Target, a tetratricopeptide repeat protein from an uncultured Campylobacter species: MYYKGIAGIEQNYKEAARLLKVTCDIGDPMACNNLGIMYNNGYGVKKDITKAVSCYKYACNKNNWRGCSSLGAYNIALGNKNTAVKYYKKACELGKNDSEAQNPSNKDFWQLTCELYKKLK

Starting binder, a 69-residue minibinder: MKKFSVEEIARYFQYLFAQYETLEVLEKVIKSNSENEEDNPEELKEIKKILKSSKKNIKELLKIVKEDD

Folding the sequences together gives this model.
């Protein structure tokens, strides 16, 4: 069952990545962040950290709080604490006034972003 | 109680965040390609199960991080 599920998930990840690329190319920052996640993890595409970061930067520059949080995590992995603090701060501030971030389904993710900012600052 | 480094928290958060975000997108793709829910019931059921687990794990991580205050 699990291996069948993984095979089906992989095919659907390829379709998801294709649709996210089209949507990101049109300029949707949420699609770009999600495409960045796909590149960062090799979901439906060949893993490519350089492309992942480019996608996150576009999303964050368009004030998508998720893209900024992703850049925070990336910079923590590189050991760039000061840069990570800047991105987590921006993500937390952006999400405060973002209806999607404040939705009960997503609020725990946003709150954790803010907690990471607090621990780093 | 074990304290987690910021790096450990950020790494686990990014793992759960990536899992949640990509599976939400995947769920929408499967639903939009299906003309009825019978087309992919086992895949959707598995995705929903993983999404619930991911949300639960994020809530637990948040509790741990807040208790470390």
């Amino acid at each position: 069952m699990y291996y069948k599920g993984i095979a089906g998930i992989e095919q659907n990840y390829k379709e998801a990545a294709r649709l996210l690329k089209v949507t990101c190319d049109i300029g949707d920052p949420m699609a770009c962040n999600n495409l960045g996640i796909m590149y960062n993890n090799g979901y439906g595409v060949k893993k490519d950290i350089t492309k992942a970061v480019s996608c996150y930067k576009y999303a964050c520059n368009k004030n998508n709080w998720r893209g900024c949080s992703s850049l925070g995590a990336y910079n923590i992995a590189l050991g760039n604490k000061n840069t990570a603090v800047k991105y987590y701060k921006k993500a937390c501030e952006l999400g405060k006034n973002d209806s999607e971030a404040q939705n009960p389904s997503n609020k725990d993710f946003w709150q954790l972003t803010c907690e990471l900012y607090k621990k780093l600052k | 109680m074990k304290k987690f480094s910021v790096e450990e928290i950020a790494r686990y958060f990014q793992y759960l965040f990536a899992q949640y975000e990509t599976l939400e997108v995947l769920e929408k793709v499967i639903k939009s390609n299906s003309e009825n829910e019978e087309d992919n019931p086992e895949e959707l059921k598995e995705i929903k199960k993983i999404l619930k687990s991911s949300k639960k794990n994020i809530k637990e991580l948040l509790k741990i991080v807040k208790e470390d205050d």

The site is a long, mostly helical surface. At one end, the target's I9, Y13, I37 and M38 meet the middle and later turns of binder helix 1. At the other, the target's F109, L112 and L116 are covered by the early part of helix 1 and by helix 2. Polar target residues, including N12, R66, D108 and K119, border these patches. Every structure and outcome here is a computed prediction, with no measured affinity behind it. Each round modifies the parent, meaning the best design so far.

Round 1 tries E43K, in helix 2, and the predicted consequence for complex formation is a gain. The glutamate only hydrogen-bonds to the target's N12. Lysine keeps that bond and also lies against the target's I6, G8 and I9, while binder T22 loses touch with target Y13. Lysine's long aliphatic stem probably lets it cover nonpolar surface while its tip stays polar. E43K is carried forward.

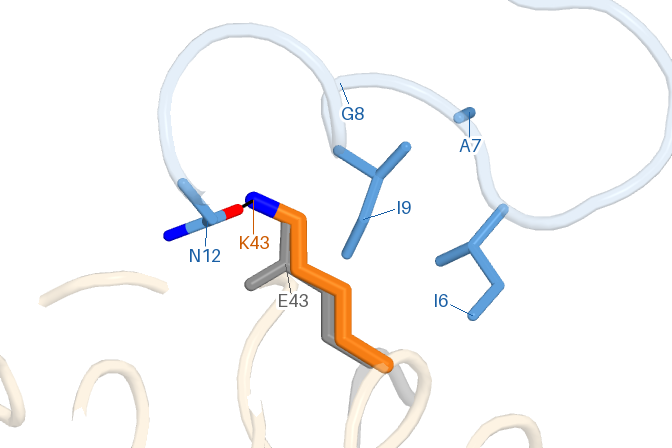
E43K beside the target's I6, G8, I9 and N12, with the old side chain gray, the new one orange and target residues blue. In every panel, a dashed line is a polar contact in that particular model; only those that persist from model to model count as bonds in the text.

In round 2, L16M is likely a setback. Leucine and methionine both merely graze the target's F109 from helix 1. Elsewhere, binder E21 gains a hydrogen bond to target N33 and binder I58 reaches target D108, so the contacts don't explain the loss. The parent keeps L16.

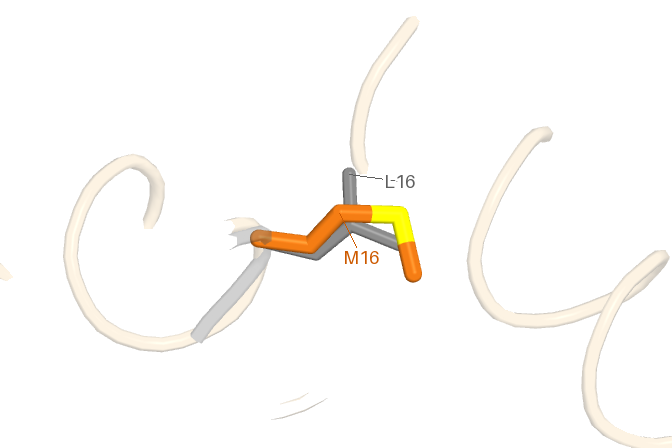
L16M, with no target residue near enough to be drawn.

For round 3, the model says F13L+I58W greatly weakens the interface. In the parent, F13 on helix 1 and I58 on helix 2 share the target's F109 and L112, with F13 also reaching L116. The variant cannot be placed reliably, so its contacts are unknown. Shrinking one side chain and enlarging the other may spoil their joint fit, but neither can be blamed alone. Both are dropped.

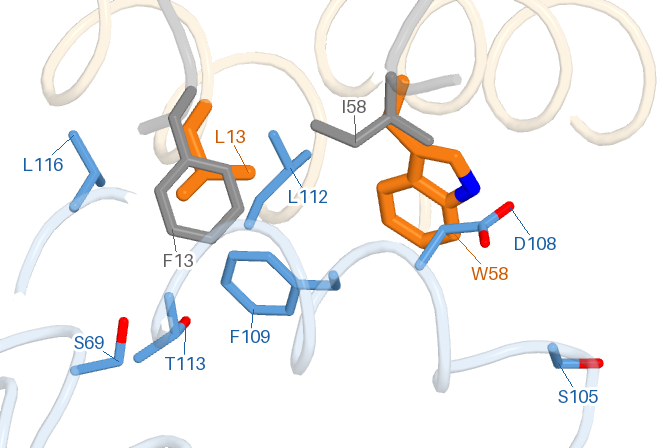
F13L+I58W around the target's F109, L112 and L116.

Round 4, V6A+K59T, likely disfavors complex formation. Near the start of helix 1, valine rests on the target's K119 and L120, whereas alanine reaches only L120. On helix 2, threonine replaces the lysine's salt bridge to target D108 with a hydrogen bond. Reduced packing and a lost charge pair are both plausible costs, and the parent stands.

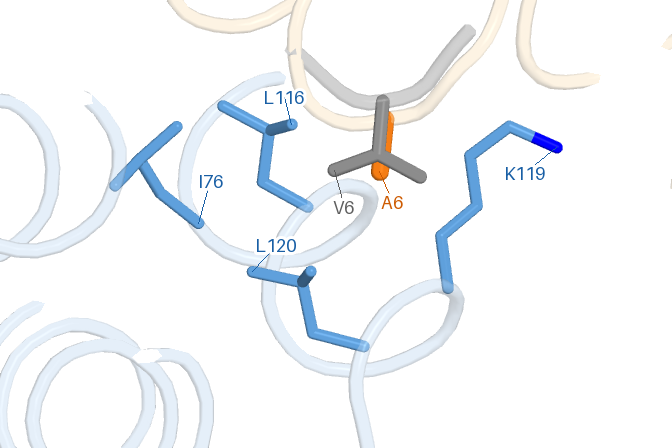
V6A next to the target's I76, L116, K119 and L120.

In round 5, A10K+Q14E+F17R is expected to weaken binding severely. These positions run along one face of helix 1, where A10 fits against the target's I76 and L116, Q14 against A73, and F17 against R66 and F109. No trustworthy complex emerges for the variant. My inference is that this largely nonpolar stretch copes badly with so much charge, including an arginine beside the target's own R66. The set is discarded.

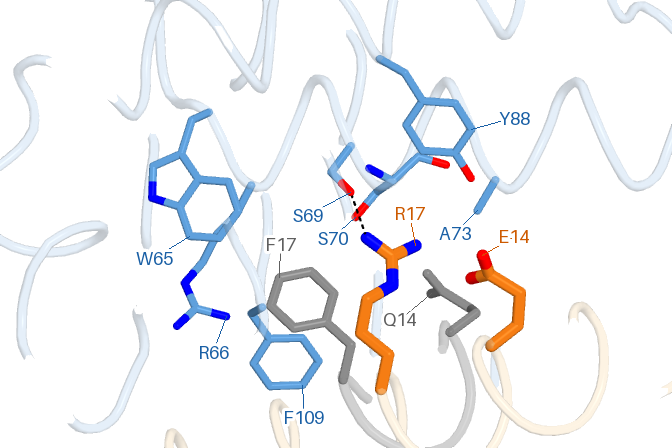
F17R and Q14E among the target's W65, R66, A73 and F109.

Round 6 brings K55L, which is predicted to leave the binder about as able to bind the target. The helix 2 lysine just brushes target S105, while leucine packs against target F109. A new hydrophobic contact sounds useful, but this one may be too peripheral to matter. K55 stays.

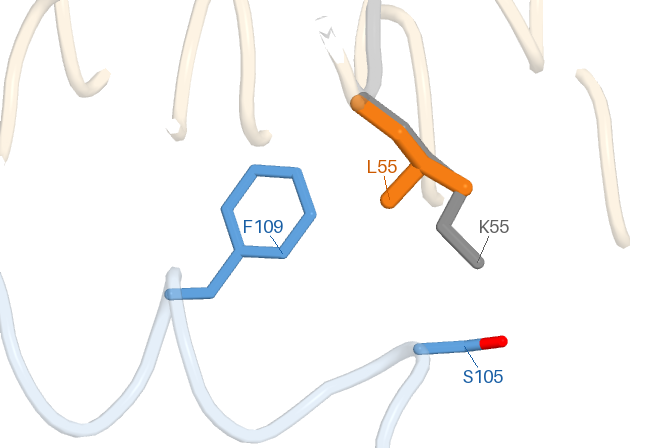
K55L near the target's S105 and F109.

Round 7 tries I58F, and the computed consequence for complex formation is a large loss. Phenylalanine touches the same target residues as isoleucine, F109 and L112, so the list of partners doesn't explain it. Together with the tryptophan in round 3, it suggests there is too little room here for an aromatic ring. The parent keeps I58.

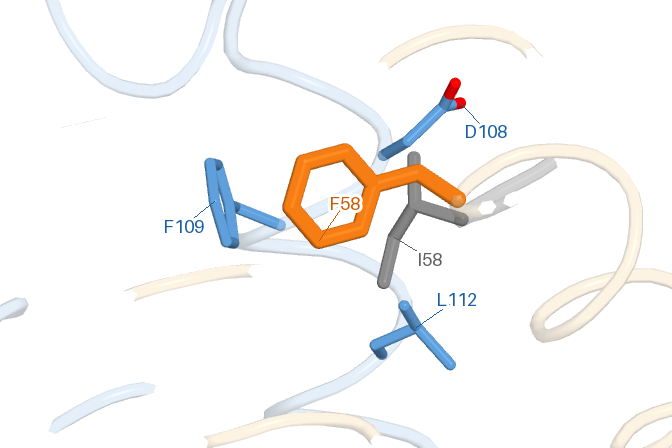
I58F against the target's D108, F109 and L112.

In round 8, L62Y is likely a step backward. From helix 2, leucine covers the target's D108, Q111 and L112. Tyrosine trades D108 for E115, and the salt bridge between binder K59 and target D108 disappears. Binder K55 does gain a hydrogen bond to the backbone of target S105, but the larger ring seems to disturb more than it adds. L62 is retained.

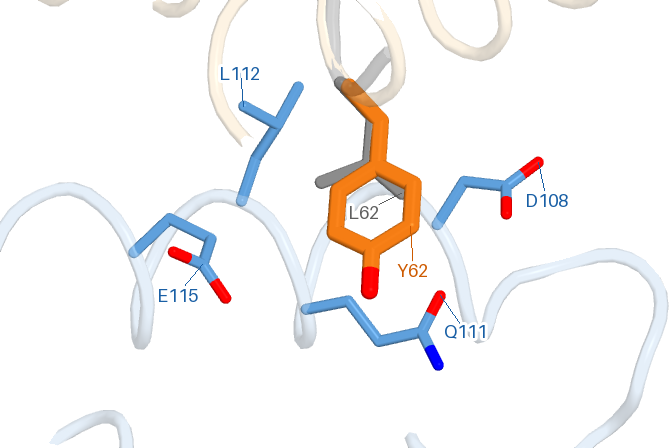
L62Y beside the target's D108, Q111, L112 and E115.

For round 9, the model says L26N+K43R+E46R leaves the interface much weaker. L26, on helix 1, nestles against the target's I9, N12 and Y13, and asparagine keeps only N12. Arginine at 43 gives up the lysine's packing and hydrogen bond, only skimming target N12, and arginine at 46 loses the glutamate's contact with target I6. The whole end of the interface loosens, with no way to divide the blame. Nothing is kept.

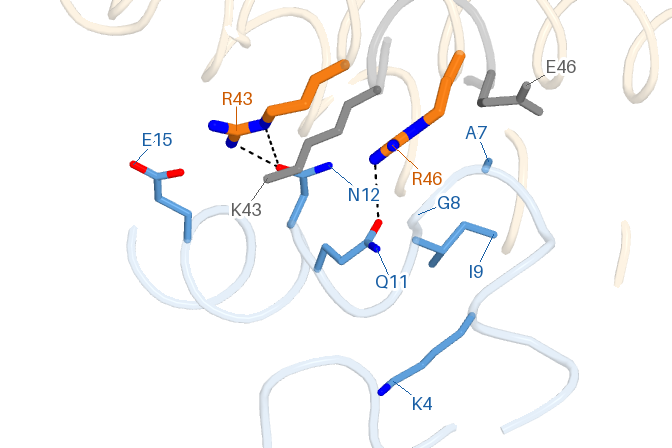
K43R and E46R near the target's G8, I9 and N12.

Round 10, Y20H+D68I, likely favors complex formation. Histidine packs on the target's F109 from helix 1, as tyrosine does. In the binder's tail, D68 has only a marginal contact with target K119 in this parent, while isoleucine packs against it and forms a backbone hydrogen bond. Binder I9 and V65 lose their own contacts with that lysine. The tail shows the clearer change, though the pair is tested together. Both join the parent.

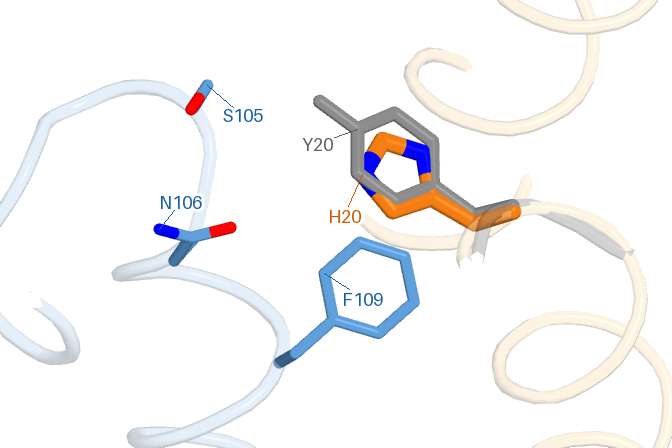
Y20H near the target's S105, N106 and F109.

In round 11, Q19E is expected to leave binding as is. This helix 1 glutamine has no consistent partner in the current parent, and glutamate only brushes the target's Y3. The added charge apparently has little to interact with, and Q19 remains.

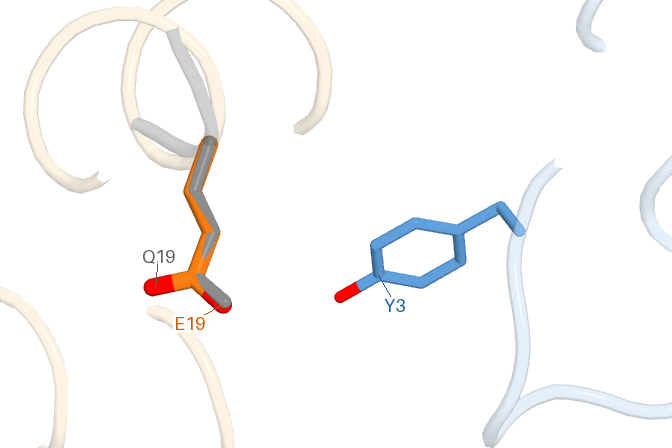
Q19E alongside the target's Y3.

Round 12 brings E42A+E46Y, predicted to leave the binder just as capable of binding. Position 42 on helix 2 stays clear of the target with either side chain, and tyrosine at 46 rests on target I6 just as glutamate does. Binder T22 and V25 exchange some partners, with no evident net benefit. The parent is unchanged.

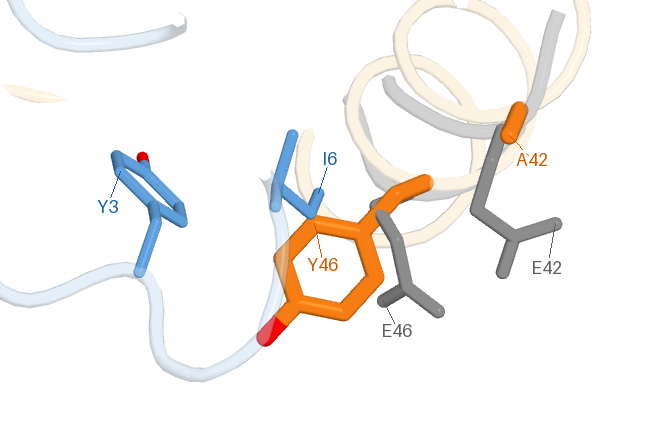
E46Y and E42A, with the target's Y3 and I6.

Round 13 tries E21S+T22I+K55R, and the predicted effect on complex formation is a gain. Threonine 22 touches the target's I37, M38 and Y43. Isoleucine, also branched but fully nonpolar, keeps those and adds Y13 and N34. Serine 21 replaces the salt bridge to target R66 with a hydrogen bond, and arginine 55 settles against target S105. Nearby, binder F17 reaches target W65 and binder A18 reaches target I37. Better filling of the hydrophobic patch by I22 is an appealing explanation, but it isn't tested alone. All three are carried forward.

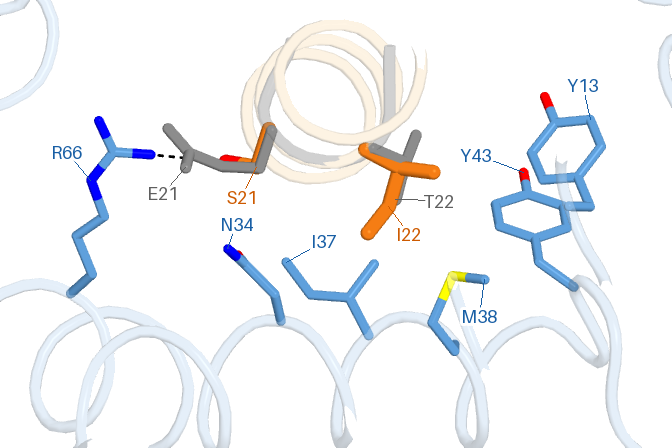
T22I and E21S among the target's Y13, N34, I37, M38, Y43 and R66.

In round 14, the reversion H20Y is likely a wash. Tyrosine keeps the packing on target F109 and adds hydrogen bonds to the target's N106 and the backbone of S105. These bonds may simply replace ones to water. The tie also suggests that D68I mattered more in round 10, although the parent has changed since. H20 stays.

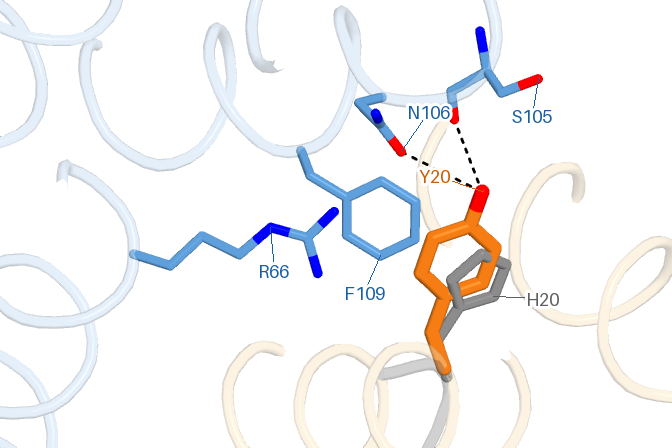
H20Y beside the target's S105, N106 and F109.

For round 15, the model says A18S+Q19E+E46Y leaves the interface about as strong. Serine 18 keeps alanine's contact with target I37, and tyrosine 46 again sits on target I6. In this parent Q19 packs against and hydrogen-bonds to target Y43, while glutamate lies on target Y3 instead, which binder L23 now also touches. The trade looks roughly even, and none of it is adopted.

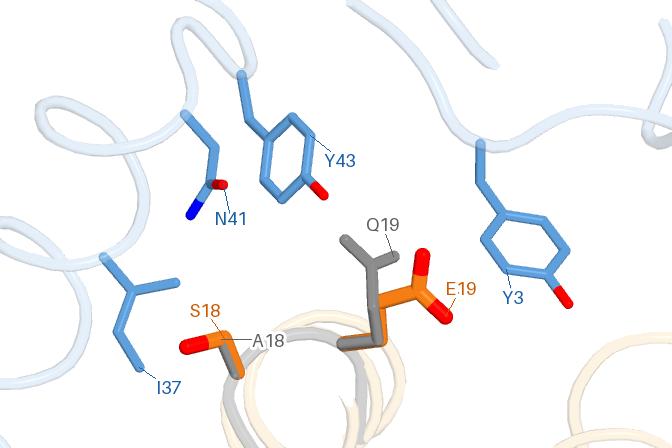
Q19E and A18S near the target's Y3, I37 and Y43.

Round 16, V65L, likely leaves complex formation unaffected. Late in helix 2, valine contacts the target's L112 and E115, and the longer leucine also reaches L116 and K119. Meanwhile binder L62 slips off target D108, which may offset the extra reach. The parent keeps V65.

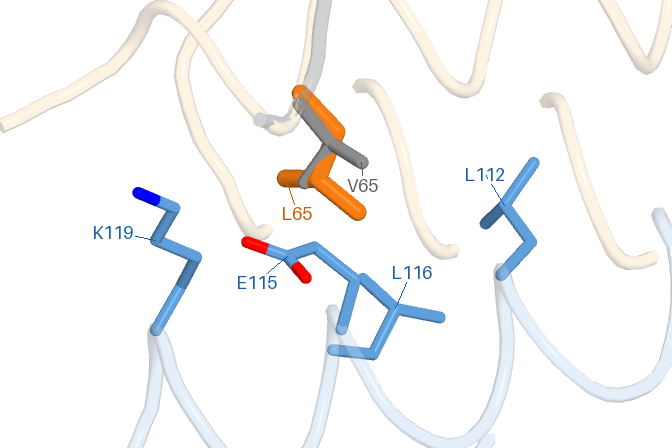
V65L against the target's L112, E115, L116 and K119.

In round 17, F17L+H20Y+I58A is expected to leave binding much as it is. Leucine 17 keeps the phenylalanine's partners, the target's W65, R66 and F109, and tyrosine 20 makes the same hydrogen bonds as in round 14. Alanine 58 holds on to target F109 but loses D108 and L112. Position 58 thus seems to tolerate shrinking better than aromatic bulk, though the accompanying substitutions could be compensating. The parent stands.

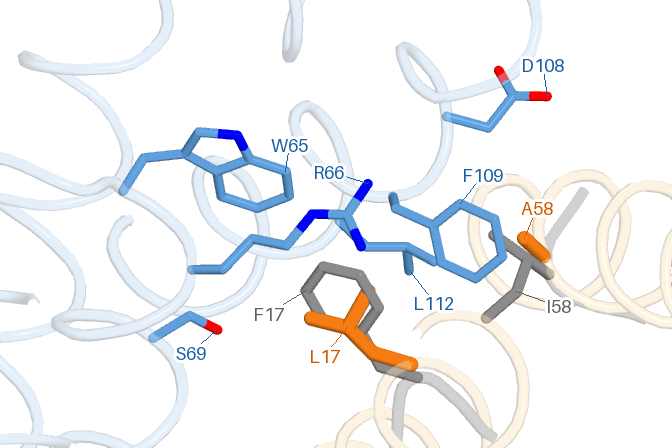
F17L and I58A around the target's W65, R66, F109 and L112.

Round 18 brings I9Q+E24R+N33Y, predicted to leave the binder far less able to bind. On helix 1, the parent's I9 only skims target L116, E24 lies at the fringe of target R66 and N106, and N33 hydrogen-bonds to target E15. The variant's placement is too uncertain to read contacts from. Repulsion between the new arginine and target R66 is possible, as is the loss of that hydrogen bond or damage to the binder's own packing. The set is dropped.

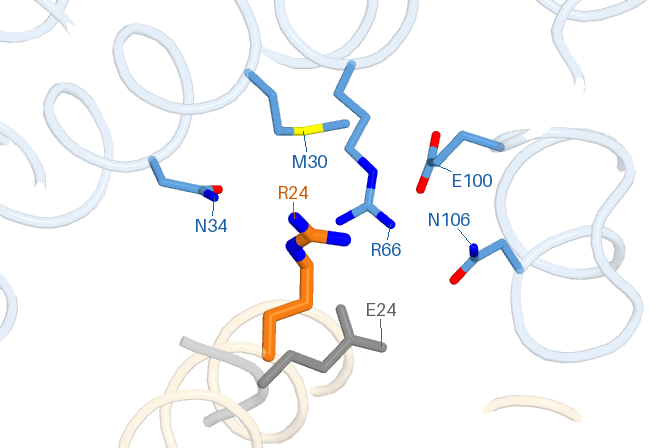
E24R near the target's N34, R66 and N106, with the variant laid onto the parent's pose.

The best design overall comes from round 13 and carries Y20H+E21S+T22I+E43K+K55R+D68I. It is predicted to bind far better than the starting design, with a confidently modelled interface.

Final binder: MKKFSVEEIARYFQYLFAQHSILEVLEKVIKSNSENEEDNPEKLKEIKKILKSSRKNIKELLKIVKEID

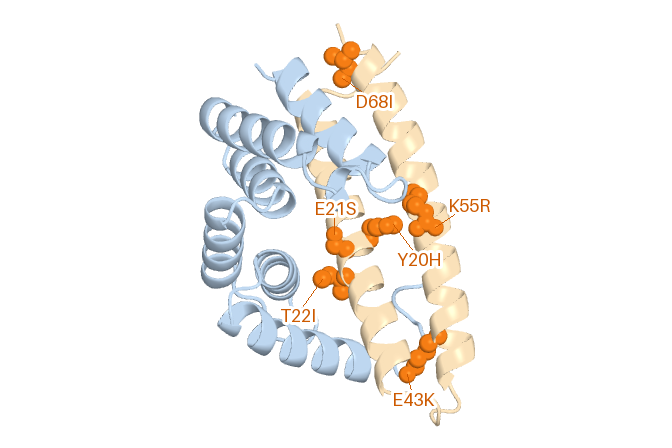
The whole final complex, with the target pale blue, the binder pale orange and side chains that differ from the start as orange spheres.

For this target, the predictions favor well-fitted nonpolar side chains over both hydrophobic patches. At one end, binder I22 and L26 cover the target's I9, Y13, I37 and M38, and lysine at 43 packs along the target's I6 and G8 while hydrogen-bonding to N12. That lysine is the only gain isolated by a single substitution. At the other end, binder F13, I58 and L62 surround the target's L112, with F13, F17 and I58 meeting F109. Position 17 accepts phenylalanine or leucine, while 58 and 62 do better with aliphatic side chains than with the aromatics tried.

Around the edges, the favored design keeps valine at 6, leucine at 16, a small residue at 10, lysine at 59 opposite target D108, and isoleucine at 68 against target K119. Serine at 21 can partner target R66 without a salt bridge. Positions 19, 20, 42, 46, 55 and 65 tolerate some variation, and extra contacts there do not by themselves improve predicted binding.

The clearest thing to avoid is aromatic bulk at 58 or 62. With less certainty, since the evidence comes from combined substitutions, the predictions also argue against loading charge onto positions 10, 14 and 17, making 26 polar, or placing arginine near the target's R66.